The target was the aromatic ring-opening dioxygenase LigB from Mycobacteriales.

Target sequence: MLTAAAFVPSPPLLVPELTGLAVSETDDLRGAVLEVGRSLSGAAEWVVVGAETAEQTVPSTARGTFLGFGVDVTVQLGPEAAGEPDPALALTALVAGWIRDRTAPGTHVTTHVVAADADAAHCADLGRDLRAELDRDDLPRALLVVADGATTLTAKAPGAYDPRSEEVEAALAAALGAGDTEVLTALDPDLCSDIKLTGRAAWHVLAATLGARPRSASVTYSAAPYGVGYHVGIWTP

Starting nanobody (VHH) binder, numbered sequentially along the chain: QVQLQESGGGLVQAGGSLRLSCAASGSIADFIVVTWYRQAPGKQREWVATMRGDGKTMYASSVEGRFTLSRDNAKNTVYLQMNSLKPEDTAVYYCNLLWGDYEYWGQGTQVTVSS

Predicted starting complex, target first:
């Protein structure tokens, strides 16, 4: 039974070991992300969604490490996770595992990476399938979306500045705060590709998994400190 | 907008050498990490090597002692020198750059090692 849906951004700089002396610049974001993890700690399972280059599924038996990001910080996706930590584990799974280990170490994490260029029909199909899985019995389950907004919000942003991104990002932020699944579904794949809104497919999956507006929505962080939209919040179905 | 272009792949006999390049469209002096991954057909992506911005390098056990990372900041390029190549090194090699708080990926370069 889906009991909560949450969203966090994907930057590996959430991991304090990676930021070194600059760790204080991300304290507020990191604090909000960890509070999401604590809010989801009552769920027996987290079903995680992110958008990356290649579609994949990562089981709760996996272990990972941020070694591919230059620090040997290990994560587990479940209490029975085993084997050598994988440095090539999907970033979506690494972020979810990092949150899990610090907030809910008894929870099982199953990760679904959607292709970042997946069309709206594929995202809708995946969302429907995930909702059926989340609701298969009465055990409390959470949806966790690991996704960013536009990466083109300022001149210093990784995607440089695209003025079209300001209106789209404002609409995304407002929709997340209001639980407006219709606005998320209406995100245009071509425009989002142009402004490098890299989480678009994951936002589509969030909307499709919910199907209807949540009963409540709460956003605890929404900013673009590096010209990239970061949003942290919780929806109650 | 940072763009990455890999080059230097090709066909080589076992025991041979190749040097892969990852050229960035902007300065790499401030990157957090540069990482090489590889993926053979039908296999999962495998981590190969990472260079941190402070110069520390790390290698997968399967390539340690044979592969060496280096950088040329004037050319905004990171190199992967691959020596003593084996047929098992055959894969598409991908460069990944963490700059700011974002990952950038190249399109990949094919390396084929014949026996």
């Amino acid at each position: 039974m889906l009991t909560a849906a949450a969203f966090v951004p994907s930057p590996p700089l959430l991991v304090p070991e990676l930021t070194g002396l600059a760790v204080s610049e991300t304290d507020d974001l990191r604090g909000a992300v960890l509070e999401v993890g604590r809010s989801l700690s009552g769920a027996a399972e987290w079903v995680v969604v992110g958008a990356e280059t290649a579609e994949q599924t990562v089981p709760s038996t996996a272990r990972g490490t941020f070694l591919g990001f230059g620090v040997d910080v290990t994560v587990q996706l479940g209490p029975e996770a085993a084997g050598e930590p994988d440095p090539a584990l999907a970033l979506t799974a690494l972020v979810a595992g990092w949150i899990r280990d610090r907030t809910a170490p008894g929870t099982h994490v199953t990760t679904h990476v959607v292709a970042a260029d997946a069309d709206a029909a594929h995202c809708a199909d995946l969302g429907r399938d995930l909702r059926a899985e989340l609701d298969r019995d009465d055990l409390p389950r959470a949806l966790l979306v690991v996704a960013d907004g536009a990466t083109t919000l300022t001149a210093k942003a990784p995607g440089a500045y695209d003025p079209r991104s300001e209106e789209v990002e404002a609409a995304l932020a407002a929709a997340l705060g209001a639980g407006d699944t219709e606005v998320l579904t209406a995100l245009d794949p071509d425009l989002c590709s142009d402004i490098k809104l890299t989480g678009r497919a994951a936002w589509h999956v969030l909307a499709a998994t919910l199907g209807a507006r949540p009963r409540s929505a709460s956003v605890t962080y929404s900013a673009a400190p590096y010209g990239v939209g970061y949003h942290v919040g919780i929806w109650t179905p | 907008q940072v763009q990455l272009q890999e080059s230097g792949g090709g066909l080589v006999q076992a025991g041979g050498s190749l040097r892969l390049s990852c050229a960035a469209s902007g300065s790499i002096a401030d990157f957090i990490v540069v990482t090489w991954y590889r993926q053979a057909p039908g296999k999962q992506r495998e981590w190969v090597a990472t260079m941190r911005g402070d110069g520390k390098t790390m290698y997968a056990s399967s390539v340690e002692g044979r592969f060496t990372l280096s950088r040329d900041n004037a050319k905004n390029t990171v190199y992967l020198q691959m020596n003593s190549l084996k047929p098992e090194d055959t894969a598409v090699y991908y460069c990944n750059l963490l700059w700011g708080d974002y990952e950038y990926w190249g399109q990949g370069t094919q390396v084929t090692v014949s026996s």

All structures and binding outcomes described here were predicted by computation, not measured.

The first design made the change Met58→Trp in the binder's CDR2, where methionine lay against target Gly70. It ranked worse than the starting nanobody, which remained the running best. The tryptophan met target Leu67 instead, and its rigid ring may have fitted this surface less well than a flexible chain.

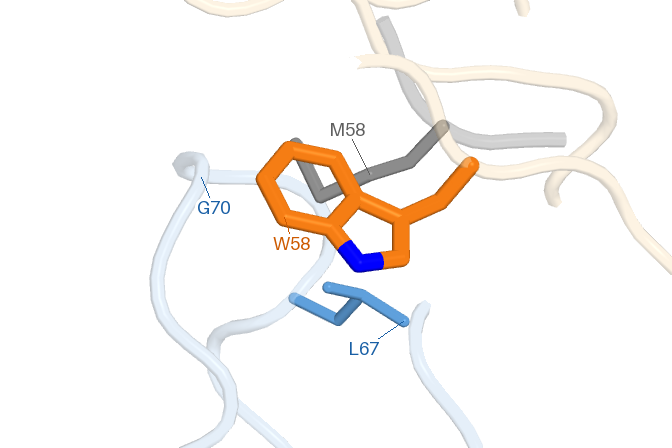
Met58→Trp is shown near target Leu67 and Gly70, with the old side chain gray, the new one orange and target residues blue. Dashes in these pictures mark polar contacts in a single prediction; only those that persist from model to model count as bonds in the text.

Asp101→Ile replaced a CDR3 aspartate that contacted target Pro11, Leu13 and Tyr226 and hydrogen-bonded to Tyr230. Predicted binding was reduced. Isoleucine kept only the Leu13 and Tyr226 contacts, and neighboring binder Tyr102 shifted from target Thr151 toward Lys156 and Ala157. A branched, nonpolar side chain may have suited this partly polar site poorly.

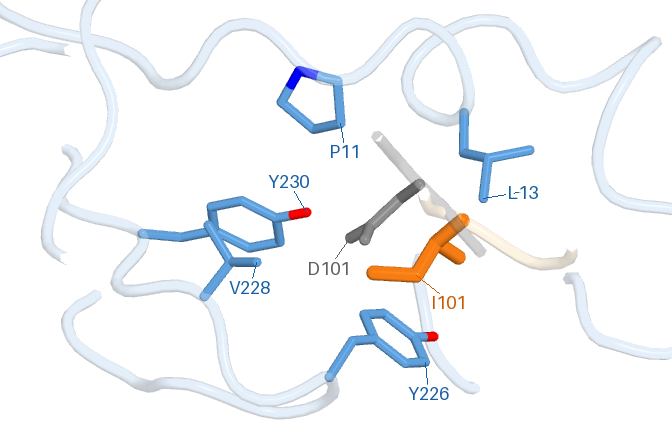
Asp101→Ile is shown with target Pro11, Leu13, Tyr226, Val228 and Tyr230.

Thr50→Val/Tyr104→Lys altered a CDR2 threonine that grazed target Leu67, Gly68 and Gly70, and a CDR3 tyrosine that rested on target Pro158. The design ranked far worse. It could not be placed reliably on the target, so no contacts were available to apportion the loss between the changes.

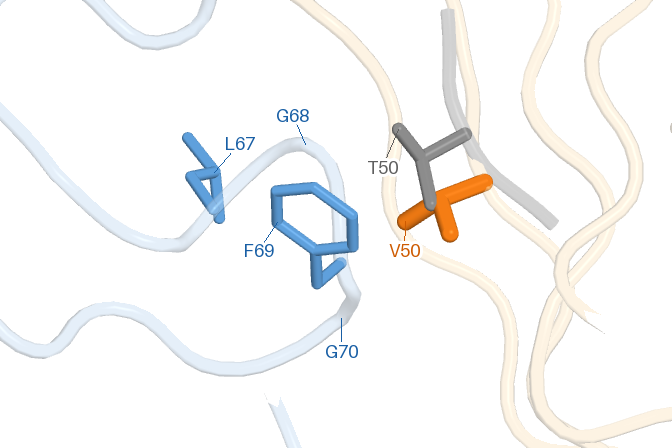
Thr50→Val is shown beside target Leu67, Gly68, Phe69 and Gly70.

In Val33→Ala/Gly100→Asp, the original CDR1 valine touched target Phe69, and the CDR3 glycine lay just within reach of target Leu13. Predicted binding improved, and this design became the running best. Alanine retained Phe69, aspartate brushed target Tyr226, and binder Thr35 settled against target Gly68, although binder Asp101 lost its hydrogen bond to Tyr230. A smaller residue at position 33 may have allowed a closer fit, but neither change was tested alone.

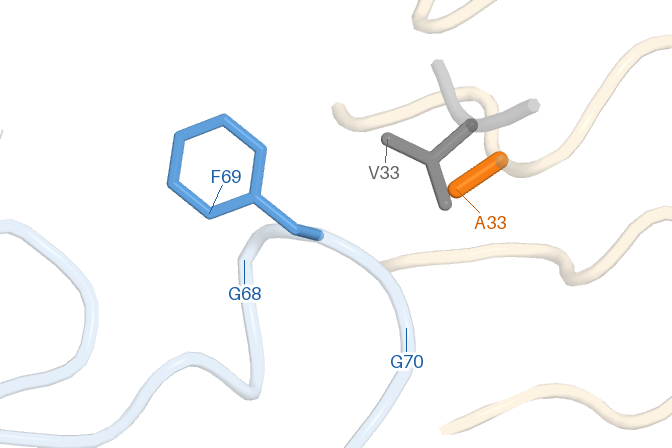
Val33→Ala is shown with target Gly68, Phe69 and Gly70.

Met58→Ile/Glu103→Gln changed a methionine that now contacted target Leu67 and Gly70, and a CDR3 glutamate beside target Phe69. The pair was computed to be unfavorable. Both new residues kept those partners, binder Ile32 reached target Leu13, and binder Asp101 regained its bond to target Tyr230. The contacts therefore did not explain the decline.

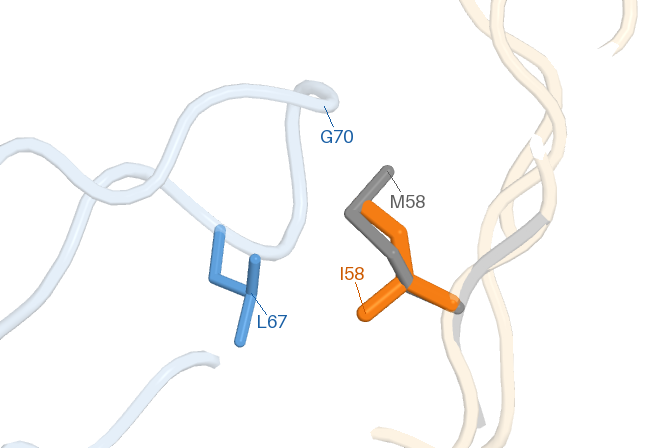
Met58→Ile is shown next to target Leu67 and Gly70.

Glu103→Pro replaced only the glutamate beside target Phe69. The design ranked better and was carried forward. Proline lay against target Pro12, and binder Arg45 gained a hydrogen bond to the backbone of target Ala88. An uncharged ring probably suited this nonpolar patch better than a carboxylate, which is costly to remove from water.

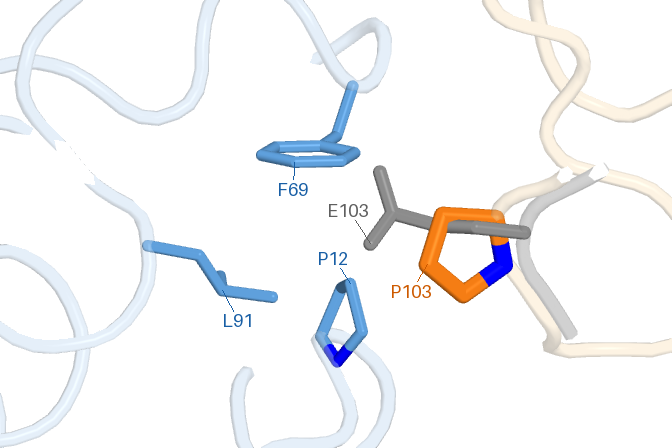
Glu103→Pro is shown with target Pro12, Phe69 and Leu91.

Tyr102→Leu/Pro103→Gln exchanged a CDR3 tyrosine that touched target Thr151, Pro158 and Val228, along with the proline against target Pro12. Predicted binding was greatly reduced. Leucine kept Thr151 and Val228 but missed Pro158, while glutamine met target Phe69 in place of Pro12. The loss of either ring's contact with a target proline could have contributed.

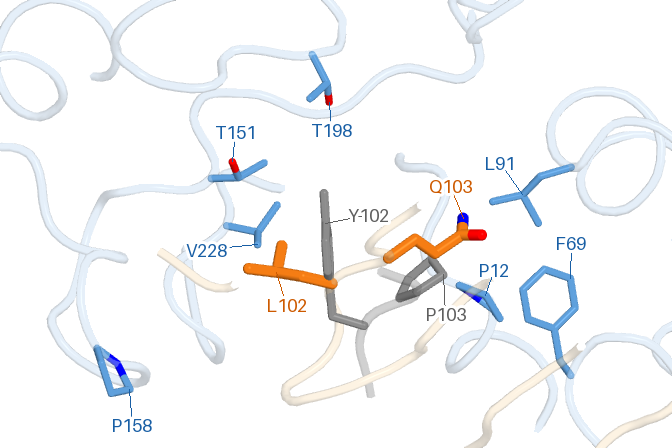
Tyr102→Leu/Pro103→Gln is shown among target residues including Pro12, Phe69, Thr151, Pro158 and Val228.

Ala33→Val/Asp101→Ser changed the alanine against target Phe69 and the aspartate then touching target Leu13. This combination ranked far worse. Valine contacted both Phe69 and target Gly70, and serine kept Leu13, so the contacts offered no clear cause. Renewed bulk at position 33 and loss of the carboxylate were both possible explanations.

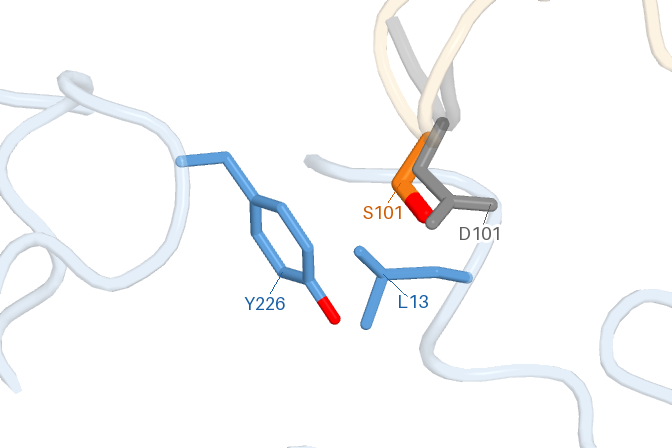
Asp101→Ser is shown near target Leu13 and Tyr226.

Trp99→Lys replaced a CDR3 tryptophan that had no consistent contact with the target. Predicted binding was essentially unchanged, and the running best kept its tryptophan. Lysine likewise found no stable partner, and binder Gln1 lost a contact with target Gly159. Position 99 appeared to contribute little directly.

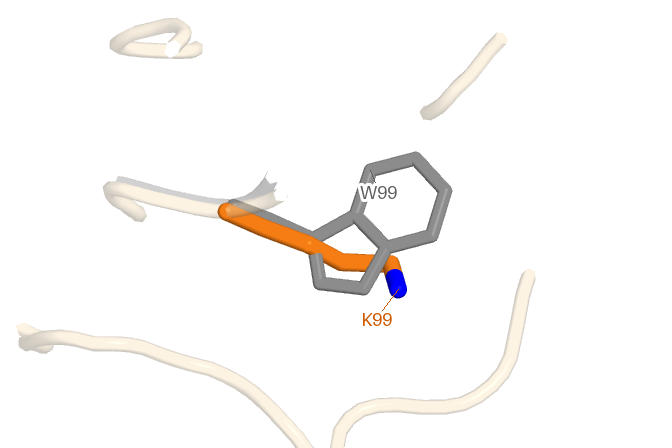
Trp99→Lys is shown with no target residue close enough to draw.

Ile32→Gln/Met58→Ala altered a CDR1 isoleucine that lightly touched target Leu18 and Phe69, and the methionine on target Leu67. The result was computed to be strongly unfavorable. The binder adopted a different pose, with Gln32 hydrogen-bonded to target Thr236 and Ala58 against target Met1 and Asp138. Removing hydrophobic surface from both CDR1 and CDR2 may have undermined the original arrangement.

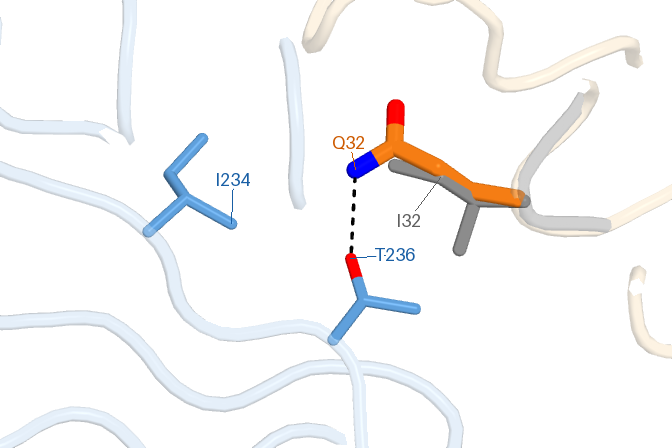
Ile32→Gln is shown near target Ile234 and Thr236, with the old binder superimposed on the new pose.

Val34→Ala/Asp100→Met changed a CDR1 valine without a stable target partner and an aspartate that only skimmed target Lys156. Predicted binding improved, and both changes entered the running best. Ala34 also lacked a partner, whereas Met100 lay against target Tyr226. Binder Asp101 gained contact with Tyr226 and a hydrogen bond to target Tyr230, and binder Leu98 reached target Pro12. Methionine against an aromatic ring was a plausible source of the gain, although an indirect effect of Ala34 could not be excluded.

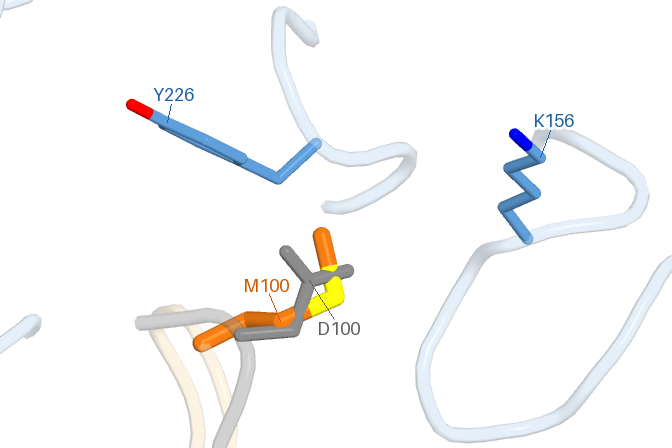
Asp100→Met is shown with target Lys156 and Tyr226.

Ala33→Asn/Met58→Ile replaced the residues touching target Phe69 and Leu67, respectively. The design ranked far worse and yielded no reliable binding geometry. A larger, polar residue may have been hard to accommodate beside Phe69, but its effect could not be separated from that of losing Met58.

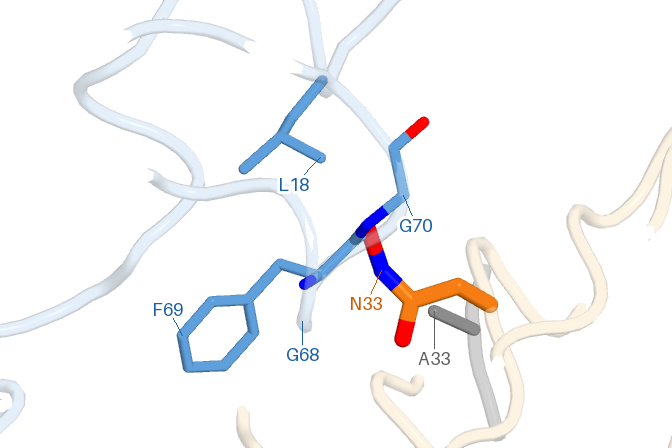
Ala33→Asn is shown with target Leu18, Gly68, Phe69 and Gly70.

Ala33→Ile/Tyr102→Phe changed the same alanine on target Phe69 and the tyrosine against target Thr151 and Pro158. Predicted binding was sharply reduced. Both replacements kept these partners, and phenylalanine added target Thr198. However, binder Thr35, Leu98 and Asp101 lost their packing against target Gly68, Leu18 and Tyr226, respectively. Bulk at position 33 may have held the surfaces apart, though the missing tyrosine hydroxyl could also have mattered.

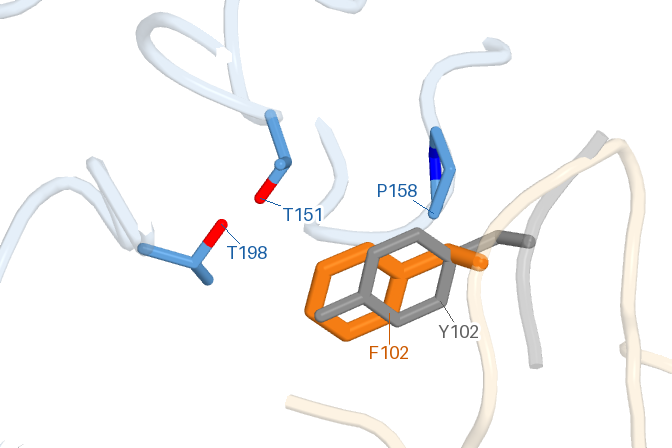
Tyr102→Phe is shown beside target Thr151, Pro158 and Thr198.

Trp99→Lys was then made in the running best carrying Ala34 and Met100, where the tryptophan still lacked a consistent target contact. This time the change was computed to be favorable and was retained. Lysine made no stable contact either. Binder Pro103 moved from target Phe69 to Pro12, while binder Asp101 lost target Leu13 and its bond to Tyr230. These shifts did not clearly explain the gain, which may have reflected an indirect effect on CDR3 that depended on the surrounding sequence.

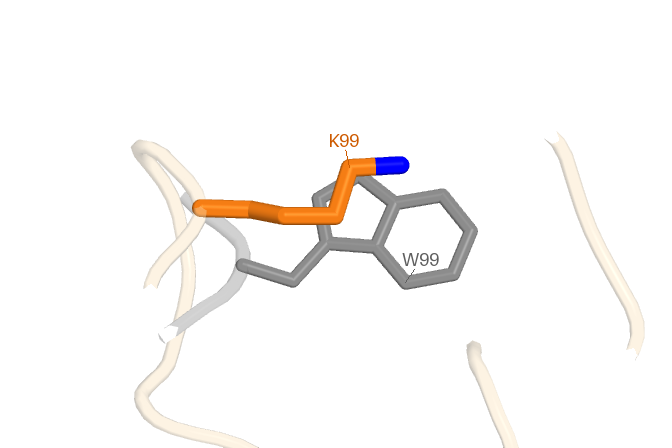
Trp99→Lys is shown without target residues, none being near enough to draw.

Tyr102→Arg replaced the ring contacting target Thr151, Pro158 and Val228. The design ranked worse. Arginine kept only Thr151, and a new hydrogen bond from the backbone of binder Asp101 to target Tyr230 did not compensate. The nonpolar proline and valine were probably better covered by tyrosine than by a flexible, charged chain.

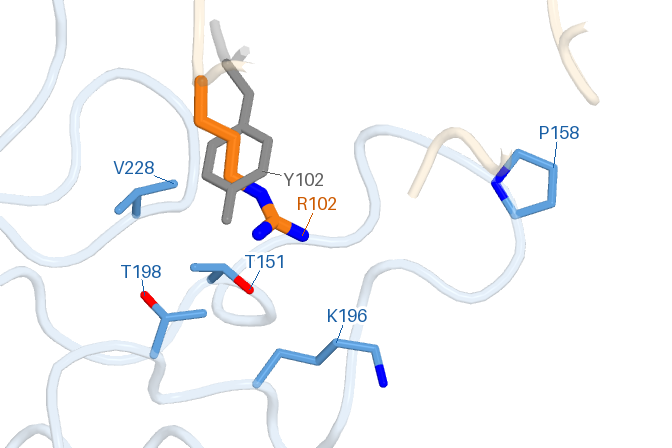
Tyr102→Arg is shown with target Thr151, Pro158, Lys196, Thr198 and Val228.

Tyr104→Lys, now made alone, removed the other binder tyrosine resting on target Pro158. A large reduction in predicted binding followed. Lysine formed no lasting target contact, suggesting that the aromatic face against proline was an important part of the interface. The same loss may have contributed to the earlier result with Thr50→Val/Tyr104→Lys.

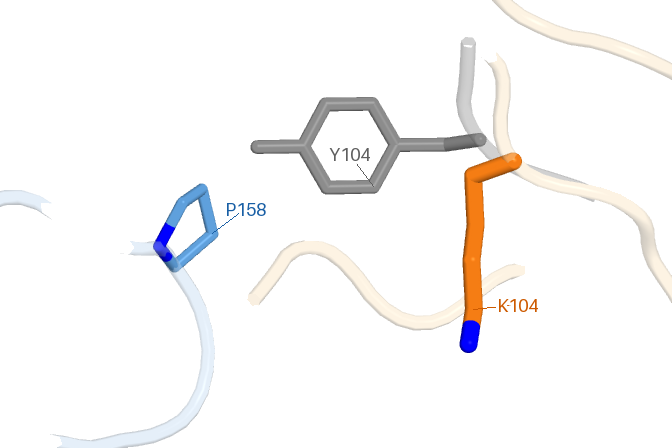
Tyr104→Lys is shown next to target Pro158.

Pro103→His exchanged the proline lying against target Pro12. Predicted binding was about unchanged, so the running best kept proline. Histidine touched target Pro12, Phe69 and Leu91, but this wider contact brought no clear benefit. Its tolerance suggested that a ring reaching Pro12 mattered more than proline's particular backbone constraint.

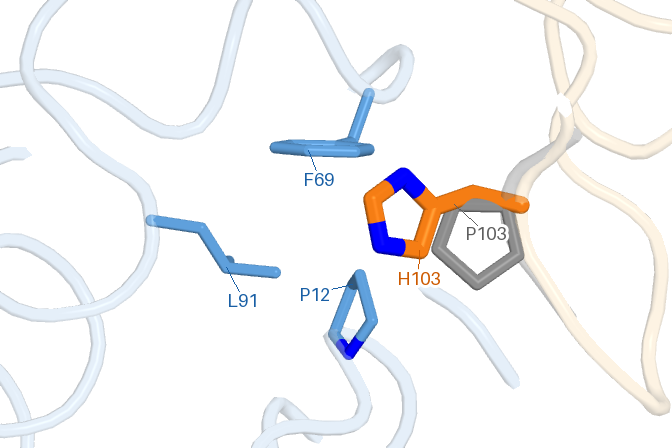
Pro103→His is shown with target Pro12, Phe69 and Leu91.

The best design overall carried Val33→Ala/Val34→Ala/Trp99→Lys/Gly100→Met/Glu103→Pro. It ranked far better than the starting nanobody, and its interface was predicted with confidence.

Final sequence: QVQLQESGGGLVQAGGSLRLSCAASGSIADFIAATWYRQAPGKQREWVATMRGDGKTMYASSVEGRFTLSRDNAKNTVYLQMNSLKPEDTAVYYCNLLKMDYPYWGQGTQVTVSS

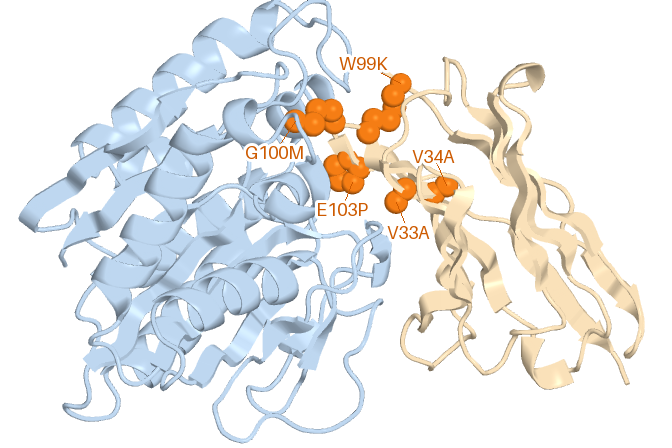
The final complex is shown with the target pale blue, the binder pale orange and the side chains that differ from the start as orange spheres.

Overall, the predictions favored a binder whose CDR3 presented hydrophobic and aromatic side chains to the target. Binder Leu98 covered target Pro12, Leu18 and Phe69, and binder Met100 reached target Leu13, Thr19 and Tyr226. Binder Tyr102 and Tyr104 both met target Pro158, with Tyr102 extending to Thr151 and Val228. Proline or histidine suited position 103, against target Pro12. Aspartate was preferred at position 101, beside target Tyr226, although its hydrogen bond to Tyr230 was dispensable. Lysine at position 99 helped only once Ala34 and Met100 were present.

Along target Leu67 to Gly70, the favored binder combined a small Ala33 and a flexible Met58 with Arg52 against Gly70, while its Thr35 and Thr50 hydrogen-bonded to the target backbone. Framework Tyr37, Arg45 and Trp47, which were never varied, engaged target Pro87 and Ala88. The predictions argued against positively charged replacements for Tyr102 or Tyr104, isoleucine at position 101 and tryptophan at position 58. Less certainly, because the evidence came from paired changes, they also disfavored enlarging Ala33, making Ile32 polar, and the other replacements tried for Met58, Asp101 and Tyr102.